# Mutating an antibody against a DUF3303 protein

The target is a DUF3303 domain-containing protein from an Actinomycetota bacterium: MLYMVVATHGPDTCAVFVEDIKQKVLAVGPRMEEIAKAHGVTMKGSWVGMVAHTTFMLMDAPSGHAVQDFVSEVELHSWNTVVMYPVETFHEAMQKIK

The starting antibody Fv, with each chain numbered sequentially: VH: EVQLVQSGAEVKKPGASVKVSCKASGYTFTRKAIYWVRQAPGQGLEWIGEIYPASGRSNFNEKFKSRATLTVDTSTSTAYLELSSLRSEDTAVYYCARLLFDLYWGQGTLVTVSS VL: DIQMTQSPSSLSASVGDRVTITCKASQNIDSSLAWFQQKPGKAPKGLIRSASYLESGVPSRFSGSGSGTDFTLTISSLQPEDFATYYCQQQYSAPGTFGQGTKVEIK

In silico complex, binder last:
Amino acid sequence: MLYMVVATHGPDTCAVFVEDIKQKVLAVGPRMEEIAKAHGVTMKGSWVGMVAHTTFMLMDAPSGHAVQDFVSEVELHSWNTVVMYPVETFHEAMQKIK
Amino acid sequence: EVQLVQSGAEVKKPGASVKVSCKASGYTFTRKAIYWVRQAPGQGLEWIGEIYPASGRSNFNEKFKSRATLTVDTSTSTAYLELSSLRSEDTAVYYCARLLFDLYWGQGTLVTVSS
Amino acid sequence: DIQMTQSPSSLSASVGDRVTITCKASQNIDSSLAWFQQKPGKAPKGLIRSASYLESGVPSRFSGSGSGTDFTLTISSLQPEDFATYYCQQQYSAPGTFGQGTKVEIK
Repeated sequence: MLYMVVATHGPDTCAVFVEDIKQKVLAVGPRMEEIAKAHGVTMKGSWVGMVAHTTFMLMDAPSGHAVQDFVSEVELHSWNTVVMYPVETFHEAMQKIK
Repeated sequence: EVQLVQSGAEVKKPGASVKVSCKASGYTFTRKAIYWVRQAPGQGLEWIGEIYPASGRSNFNEKFKSRATLTVDTSTSTAYLELSSLRSEDTAVYYCARLLFDLYWGQGTLVTVSS
Repeated sequence: DIQMTQSPSSLSASVGDRVTITCKASQNIDSSLAWFQQKPGKAPKGLIRSASYLESGVPSRFSGSGSGTDFTLTISSLQPEDFATYYCQQQYSAPGTFGQGTKVEIK
């Protein structure tokens, strides 16, 4: 199942400005996809709105709990508000309303 | 305080198996991977593998992949390394560790393989 | 697999000397490198993570630098308690490989 995971923080917890947060990002960033795979999560894409302090991650996972366990492992939730949206493609959604 | 406490020293014959335990405390066990590293006498550190307690999934050094098994028991917050078909060159101190965000090591477990 | 090559494999130095140990990765590992100190009969102790971040309780004479493939651990003024073997480890991808170690002996 696809999940759009949206992680949002403020300037006061941004890796660009806060050393402790930078260290969390440096520790896990290169390994993010490998750790995701260890949770049954496939990273389909990630996008960063740097000025907006928001990261968008499209994940394919067996459940919302698998996504939650992955987010906890990489400590993304310790410096972001994380919201998870079950999603499907527009074409998939259109098939369901027919 | 994070602690990783390992089982005691073991003496094994060639061809046997060994199972080393690593009991974790001071944190939520399922939230952090456990790494396994060994050190033969007078030698350097060698990464064996890692296990993710939440999923039970493991990654291995290719050298150990056919003989090593990593497991966890989340009810006791304990990780296990099992190494089979032991040889004399498997004589080493075996460590469990958390190495992603913090650098915590267990005290080590000496495994001696001798005939 | 990412290979980590340390140099020198051993060195002897006097108290007060500046000691430099290098670690070279076989490919780019960004800043995902840790340094450990190990004394005989003891578990390794973390010194530095993320190439340059000094672990709590580690004396300020220890410093790390580098990114990409070339990394350096520096002890600015060697002390008697710094007799040990030093290891680098890449934390960029599994397997998290170690350098072969550098033994530091005090004259």

All structures here are computed, as is every verdict on whether a mutation helps, hurts or spares binding; nothing was measured.

Variant 1. Light S50->P replaces a CDR-L2 serine that hydrogen-bonds to target Q23. Predicted binding is about the same. Proline rests against target Q23 and L26, perhaps making up in packing for the lost bond. The starting antibody remains the working design.

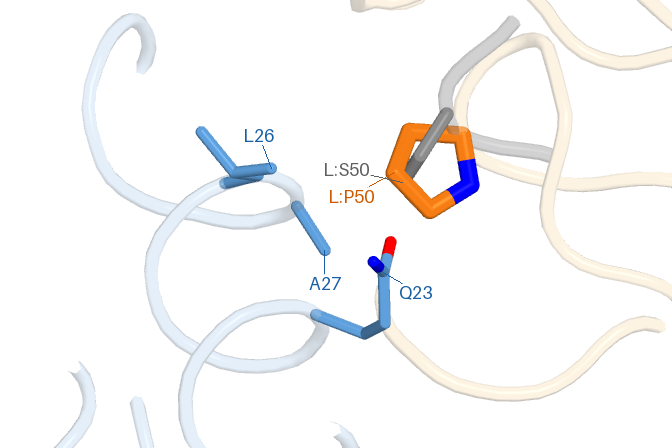
Light S50->P beside target Q23, L26 and A27, with the old side chain gray, the new one orange and the target blue. Throughout, dashed lines are the polar contacts of just the one model drawn; the description keeps to bonds found in a majority of the models.

Variant 2. Heavy Y35->W removes a tyrosine that hydrogen-bonds to target R31, and light Y92->E removes one lying against target P30. The pair comes out far behind in the prediction. No reliable pose emerges, so the cause is unclear.

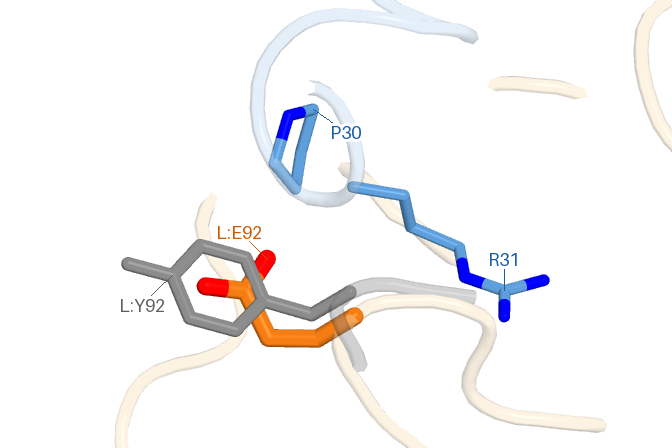
Light Y92->E with target P30 and R31.

Variant 3. Light Y92->P and light A94->S alter CDR-L3, where the tyrosine meets target P30 and the alanine's backbone bonds to target E34. The modelled interaction gets much weaker, and the antibody cannot be placed with confidence. Proline may distort the loop, but the two effects cannot be separated.

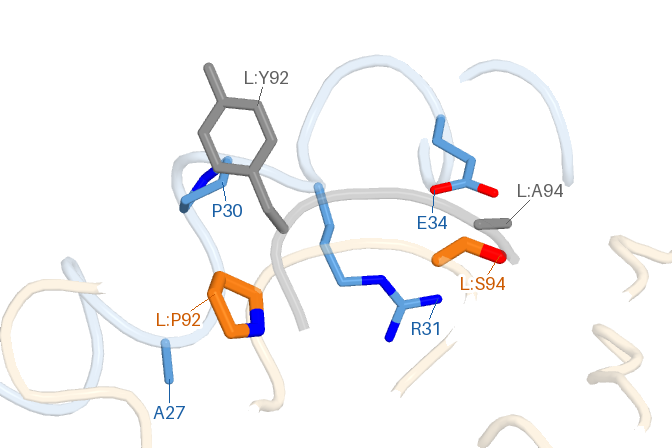
Light Y92->P and A94->S with target A27, P30, R31 and E34.

Variant 4. Light S50->T adds a methyl group to the serine bonded to target Q23. This variant is predicted to bind more tightly and becomes the working design. Threonine keeps the hydrogen bond and also packs against target L26 and A27. The gain probably comes from doing both jobs, where serine and proline each do one.

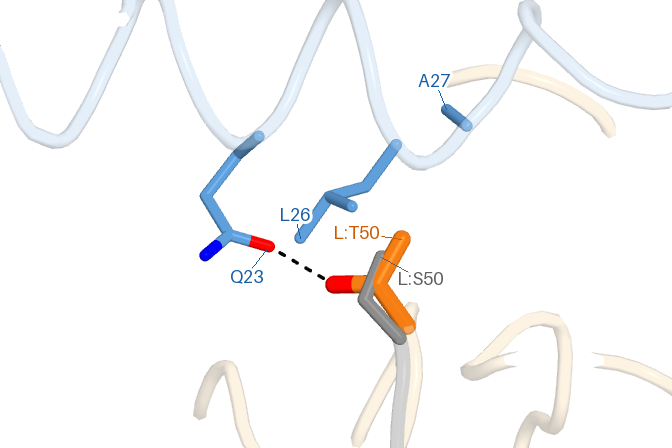
Light S50->T with target Q23, L26 and A27.

Variant 5. Light R49->H changes a framework arginine that only grazes target Q23. It comes out behind in the prediction. Histidine bonds to Q23 and packs against it, but hydrogen bonds from light T50, Y53 and A94 to target Q23, D20 and E34, respectively, disappear. The new contact seems to cost more than it brings.

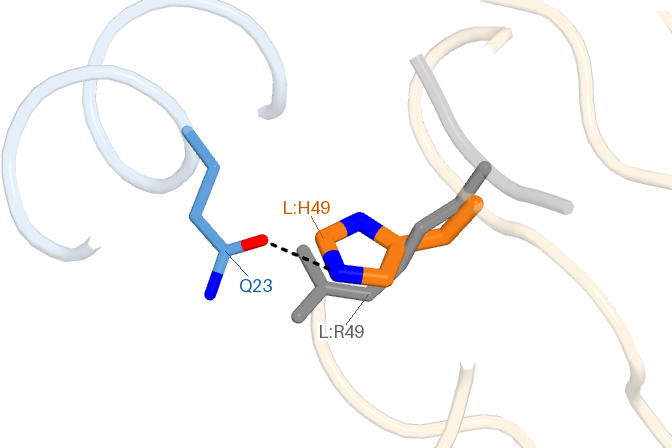
Light R49->H with target Q23.

Variant 6. Heavy R31->N and heavy K32->R change neighbors in CDR-H1. The arginine brushes target S72, E73 and H77, while the lysine forms a salt bridge with target E75 and bonds to the backbone of E73. The modelled interaction gets stronger, and both mutations join the working design. Heavy N31 hardly meets the target, and heavy R32 keeps the salt bridge, though near the positive target K24. Heavy Y52 shifts from target I35 and A38 to H39 and the E73 backbone. These exchanges do not clearly explain the gain, and neither mutation can be credited alone.

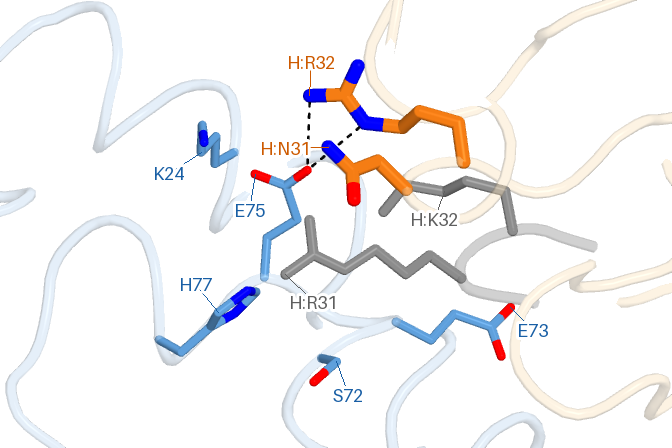
Heavy R31->N and K32->R with target K24, S72, E73, E75 and H77.

Variant 7. Heavy F101->M swaps out the CDR-H3 ring nestled among target K24, A27, V28, V74 and E75. The variant is predicted to bind more weakly. Methionine still reaches the last three but loses K24 and A27, suggesting that a slim, flexible chain fills this partly hydrophobic patch less well.

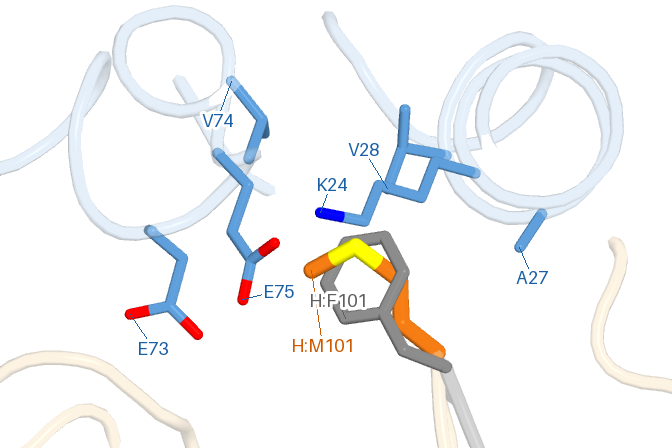
Heavy F101->M with target K24, A27, V28, E73, V74 and E75.

Variant 8. Light Q91->F replaces a glutamine at the fringe of target R31, and light A94->P replaces the alanine whose backbone bonds to target E34. Together they fall far behind in the prediction. The new ring adds no real contact, and proline, lacking a backbone NH, merely leans on E34. That lost bond may contribute, although heavy N59 picks up one to E34.

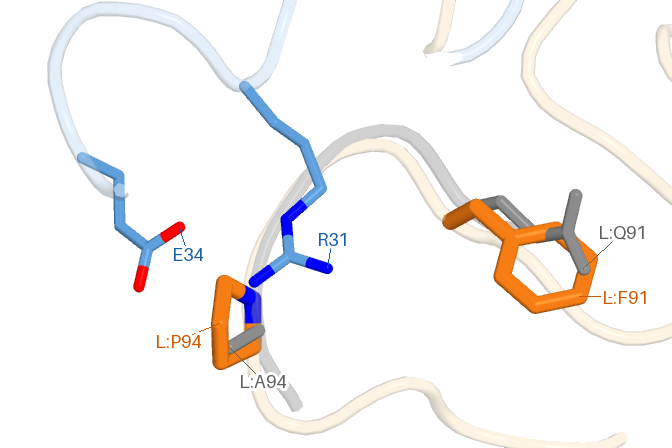
Light Q91->F and A94->P with target R31 and E34.

Variant 9. Heavy R32->Y removes the charge paired with target E75, while light Q91->W enlarges a residue that skims target R31. Predicted binding is much weaker, with no dependable pose. A missing salt bridge or crowding by tryptophan could be responsible.

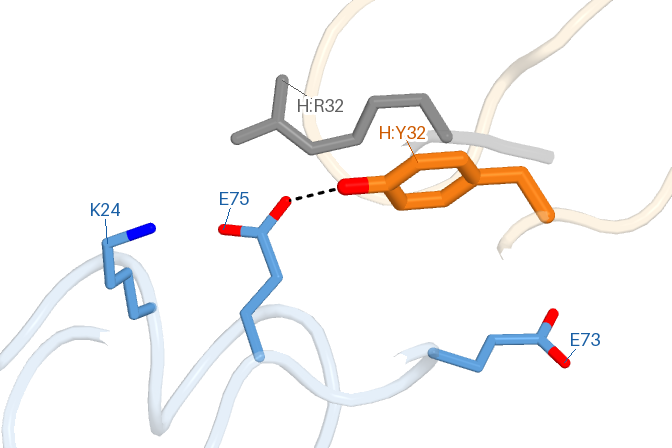
Heavy R32->Y with target K24, E73 and E75.

Variant 10. Light Y92->F takes the hydroxyl off the ring lying on target P30. The modelled interaction is essentially unchanged. Phenylalanine makes the same contact, so the hydroxyl appears dispensable. The working design keeps its tyrosine.

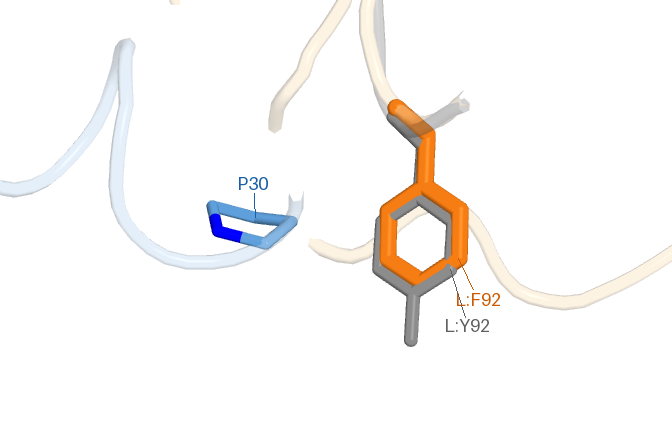
Light Y92->F with target P30.

Variant 11. Heavy F101->Y adds a hydroxyl to the ring packed around target V28 and V74, and light D30->I replaces an aspartate just within reach of target P30. The variant is predicted to bind much more weakly. The antibody adopts a different pose, with heavy Y101 on target H77 and light I30 on target T13 and W79. The original patch may not accommodate a hydroxyl, though isoleucine could also drive the move.

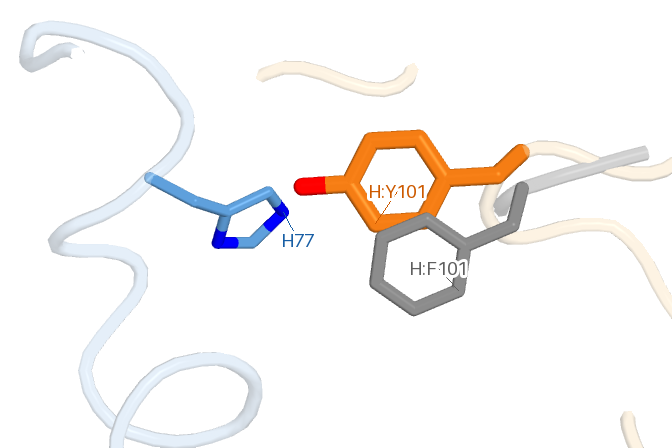
Heavy F101->Y with target H77, the old binder overlaid on the new pose.

Variant 12. Heavy E50->Y replaces a CDR-H2 glutamate that forms a salt bridge with target R31 but sits near the negative target E73. The modelled interaction gets weaker. Tyrosine hydrogen-bonds to both residues, yet the charge pair was apparently worth more, even with repulsion nearby.

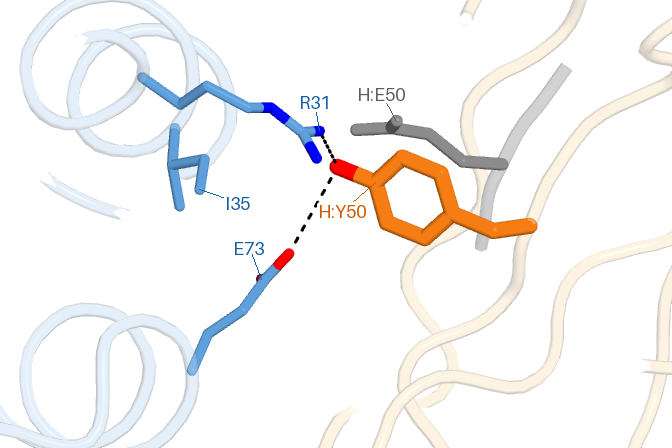
Heavy E50->Y with target R31, I35 and E73.

Variant 13. Heavy R57->D reverses the charge of an arginine that lies along target A38 and H39 and forms a salt bridge with E73. Light S93->L accompanies it, at a serine in faint contact with target R31 and E34. The pair lands far behind in the prediction. Aspartate keeps only A38, and leucine finds no stable partner. Losing the bridge is a plausible cause, though it is not isolated here.

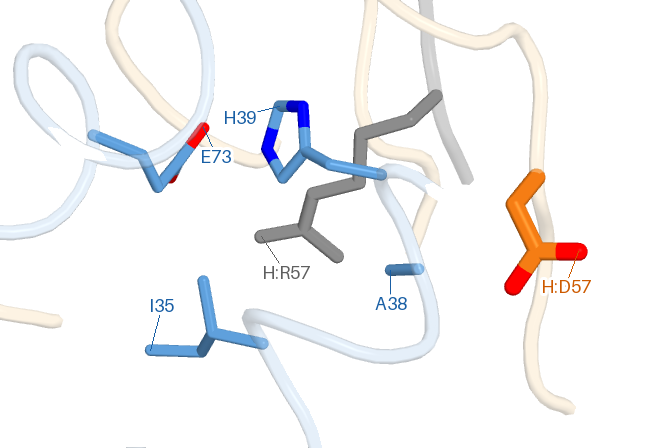
Heavy R57->D with target I35, A38, H39 and E73.

Variant 14. Heavy R32->L and heavy F101->M change the salt-bridge partner of target E75 and the ring that packs beside it. The modelled interaction gets much weaker. Leucine scarcely reaches the target, and methionine holds only target V74 and E75. Methionine alone cost less, which suggests that the arginine matters too.

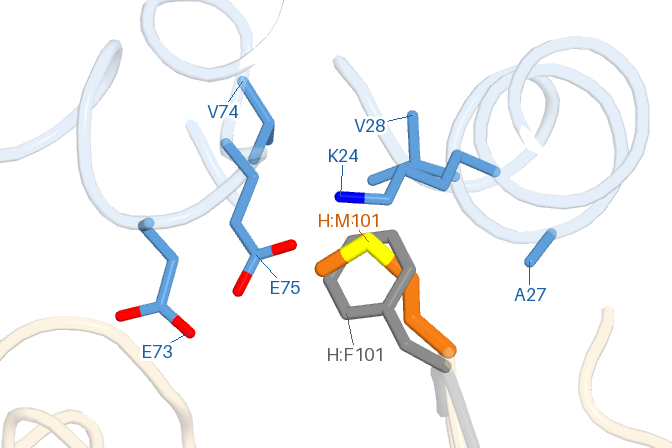
Heavy F101->M with target K24, A27, V28, E73, V74 and E75.

Variant 15. Light T50->S restores the starting residue where threonine engages target Q23, L26 and A27. Predicted binding weakens sharply. Serine now only brushes all three, without even its original hydrogen bond. With the altered CDR-H1 in place, the methyl seems to matter still more.

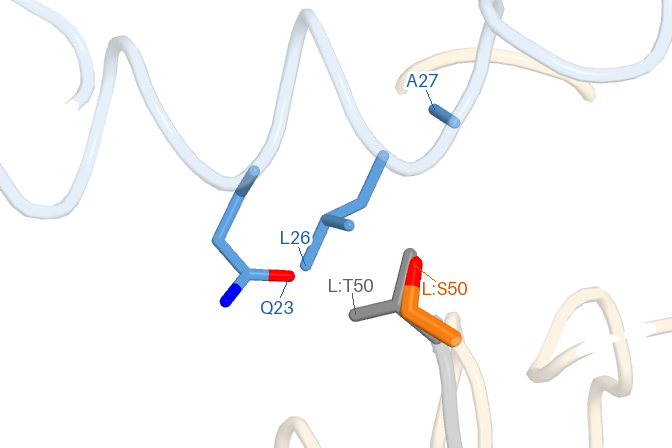
Light T50->S with target Q23, L26 and A27.

Variant 16. Heavy Y52->F strips the hydroxyl from a tyrosine that packs against target H39 and E73 and bonds to the E73 backbone. Light S32->A does the same to a serine near target L26 and P30. This variant comes out behind in the prediction. The ring settles on target I35, A38 and E73 without the bond, and alanine just grazes P30. The tyrosine hydroxyl is the likelier loss, though neither is tested alone.

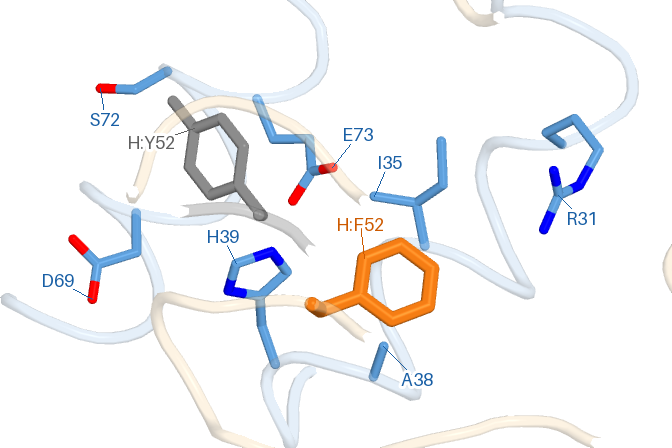
Heavy Y52->F with target R31, I35, A38, H39, D69, S72 and E73.

Variant 17. Heavy R57->K keeps the positive charge at the position touching target A38, H39 and E73. It is predicted to bind more weakly. Lysine retains A38 but loses H39 and the E73 salt bridge, so arginine's reach and broad, flat tip probably count as well as its charge.

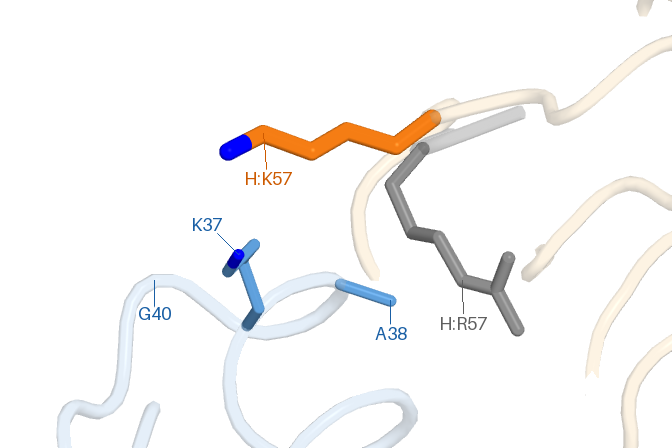
Heavy R57->K with target K37, A38 and G40, the old binder overlaid on the new pose.

Variant 18. Heavy F101->L replaces the ring spanning target K24, A27, V28, V74 and E75, while light Y53->S shrinks a tyrosine resting on target Q23. The modelled interaction weakens. Serine still meets Q23, but leucine covers only V28 and E75. As with methionine, reduced coverage is a likely factor, though the serine may share the blame.

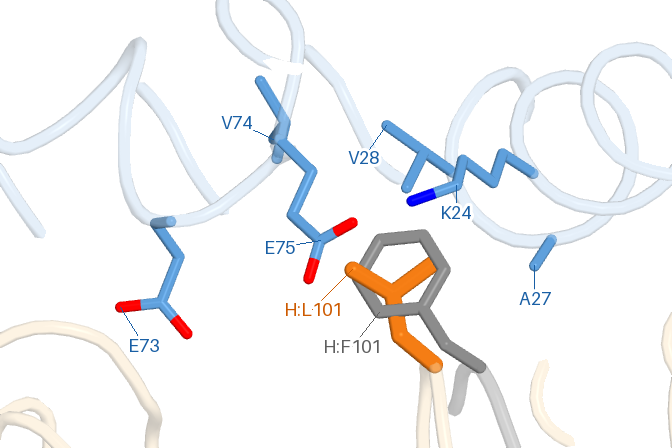
Heavy F101->L with target K24, A27, V28, E73, V74 and E75.

The best design overall is variant 6, carrying light S50->T, heavy R31->N and heavy K32->R. It is predicted to bind much more tightly than the start, with moderate confidence in the modelled interface.

Its sequence is: VH: EVQLVQSGAEVKKPGASVKVSCKASGYTFTNRAIYWVRQAPGQGLEWIGEIYPASGRSNFNEKFKSRATLTVDTSTSTAYLELSSLRSEDTAVYYCARLLFDLYWGQGTLVTVSS VL: DIQMTQSPSSLSASVGDRVTITCKASQNIDSSLAWFQQKPGKAPKGLIRTASYLESGVPSRFSGSGSGTDFTLTISSLQPEDFATYYCQQQYSAPGTFGQGTKVEIK

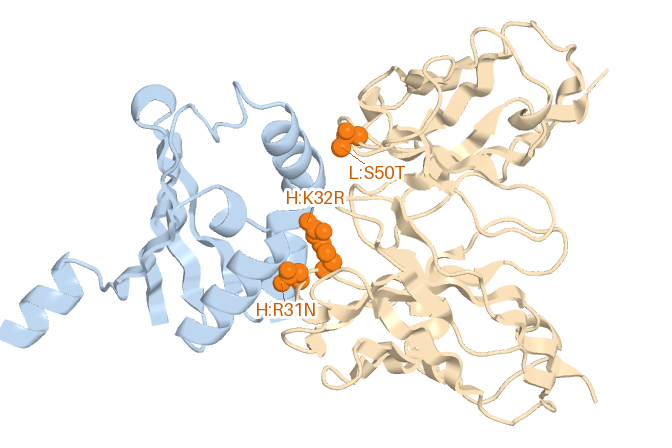
The final complex, with the target pale blue, the binder pale orange and side chains that differ from the start as orange spheres.

What does this target want from a binder? On its mostly helical surface, the predictions favor close packing combined with well-placed charges. Phenylalanine at heavy 101 covers the patch around target V28 and V74 best. Threonine at light 50 bonds to target Q23 while packing on L26 and A27, and either tyrosine or phenylalanine at light 92 suits target P30. The favored charges are glutamate at heavy 50 for target R31, arginine at heavy 57 for target E73 and, less directly shown, arginine at heavy 32 for target E75.

The predictions also lean toward keeping the hydrogen bonds from the heavy Y35 and Y52 side chains and the light A94 backbone, although these residues were only changed in pairs. They disfavor removing salt bridges, slimming heavy 101, returning light 50 to serine and putting histidine at light 49. Bulky rings at light 91 and prolines at light 92 or 94 also look risky, on the evidence of paired mutations alone.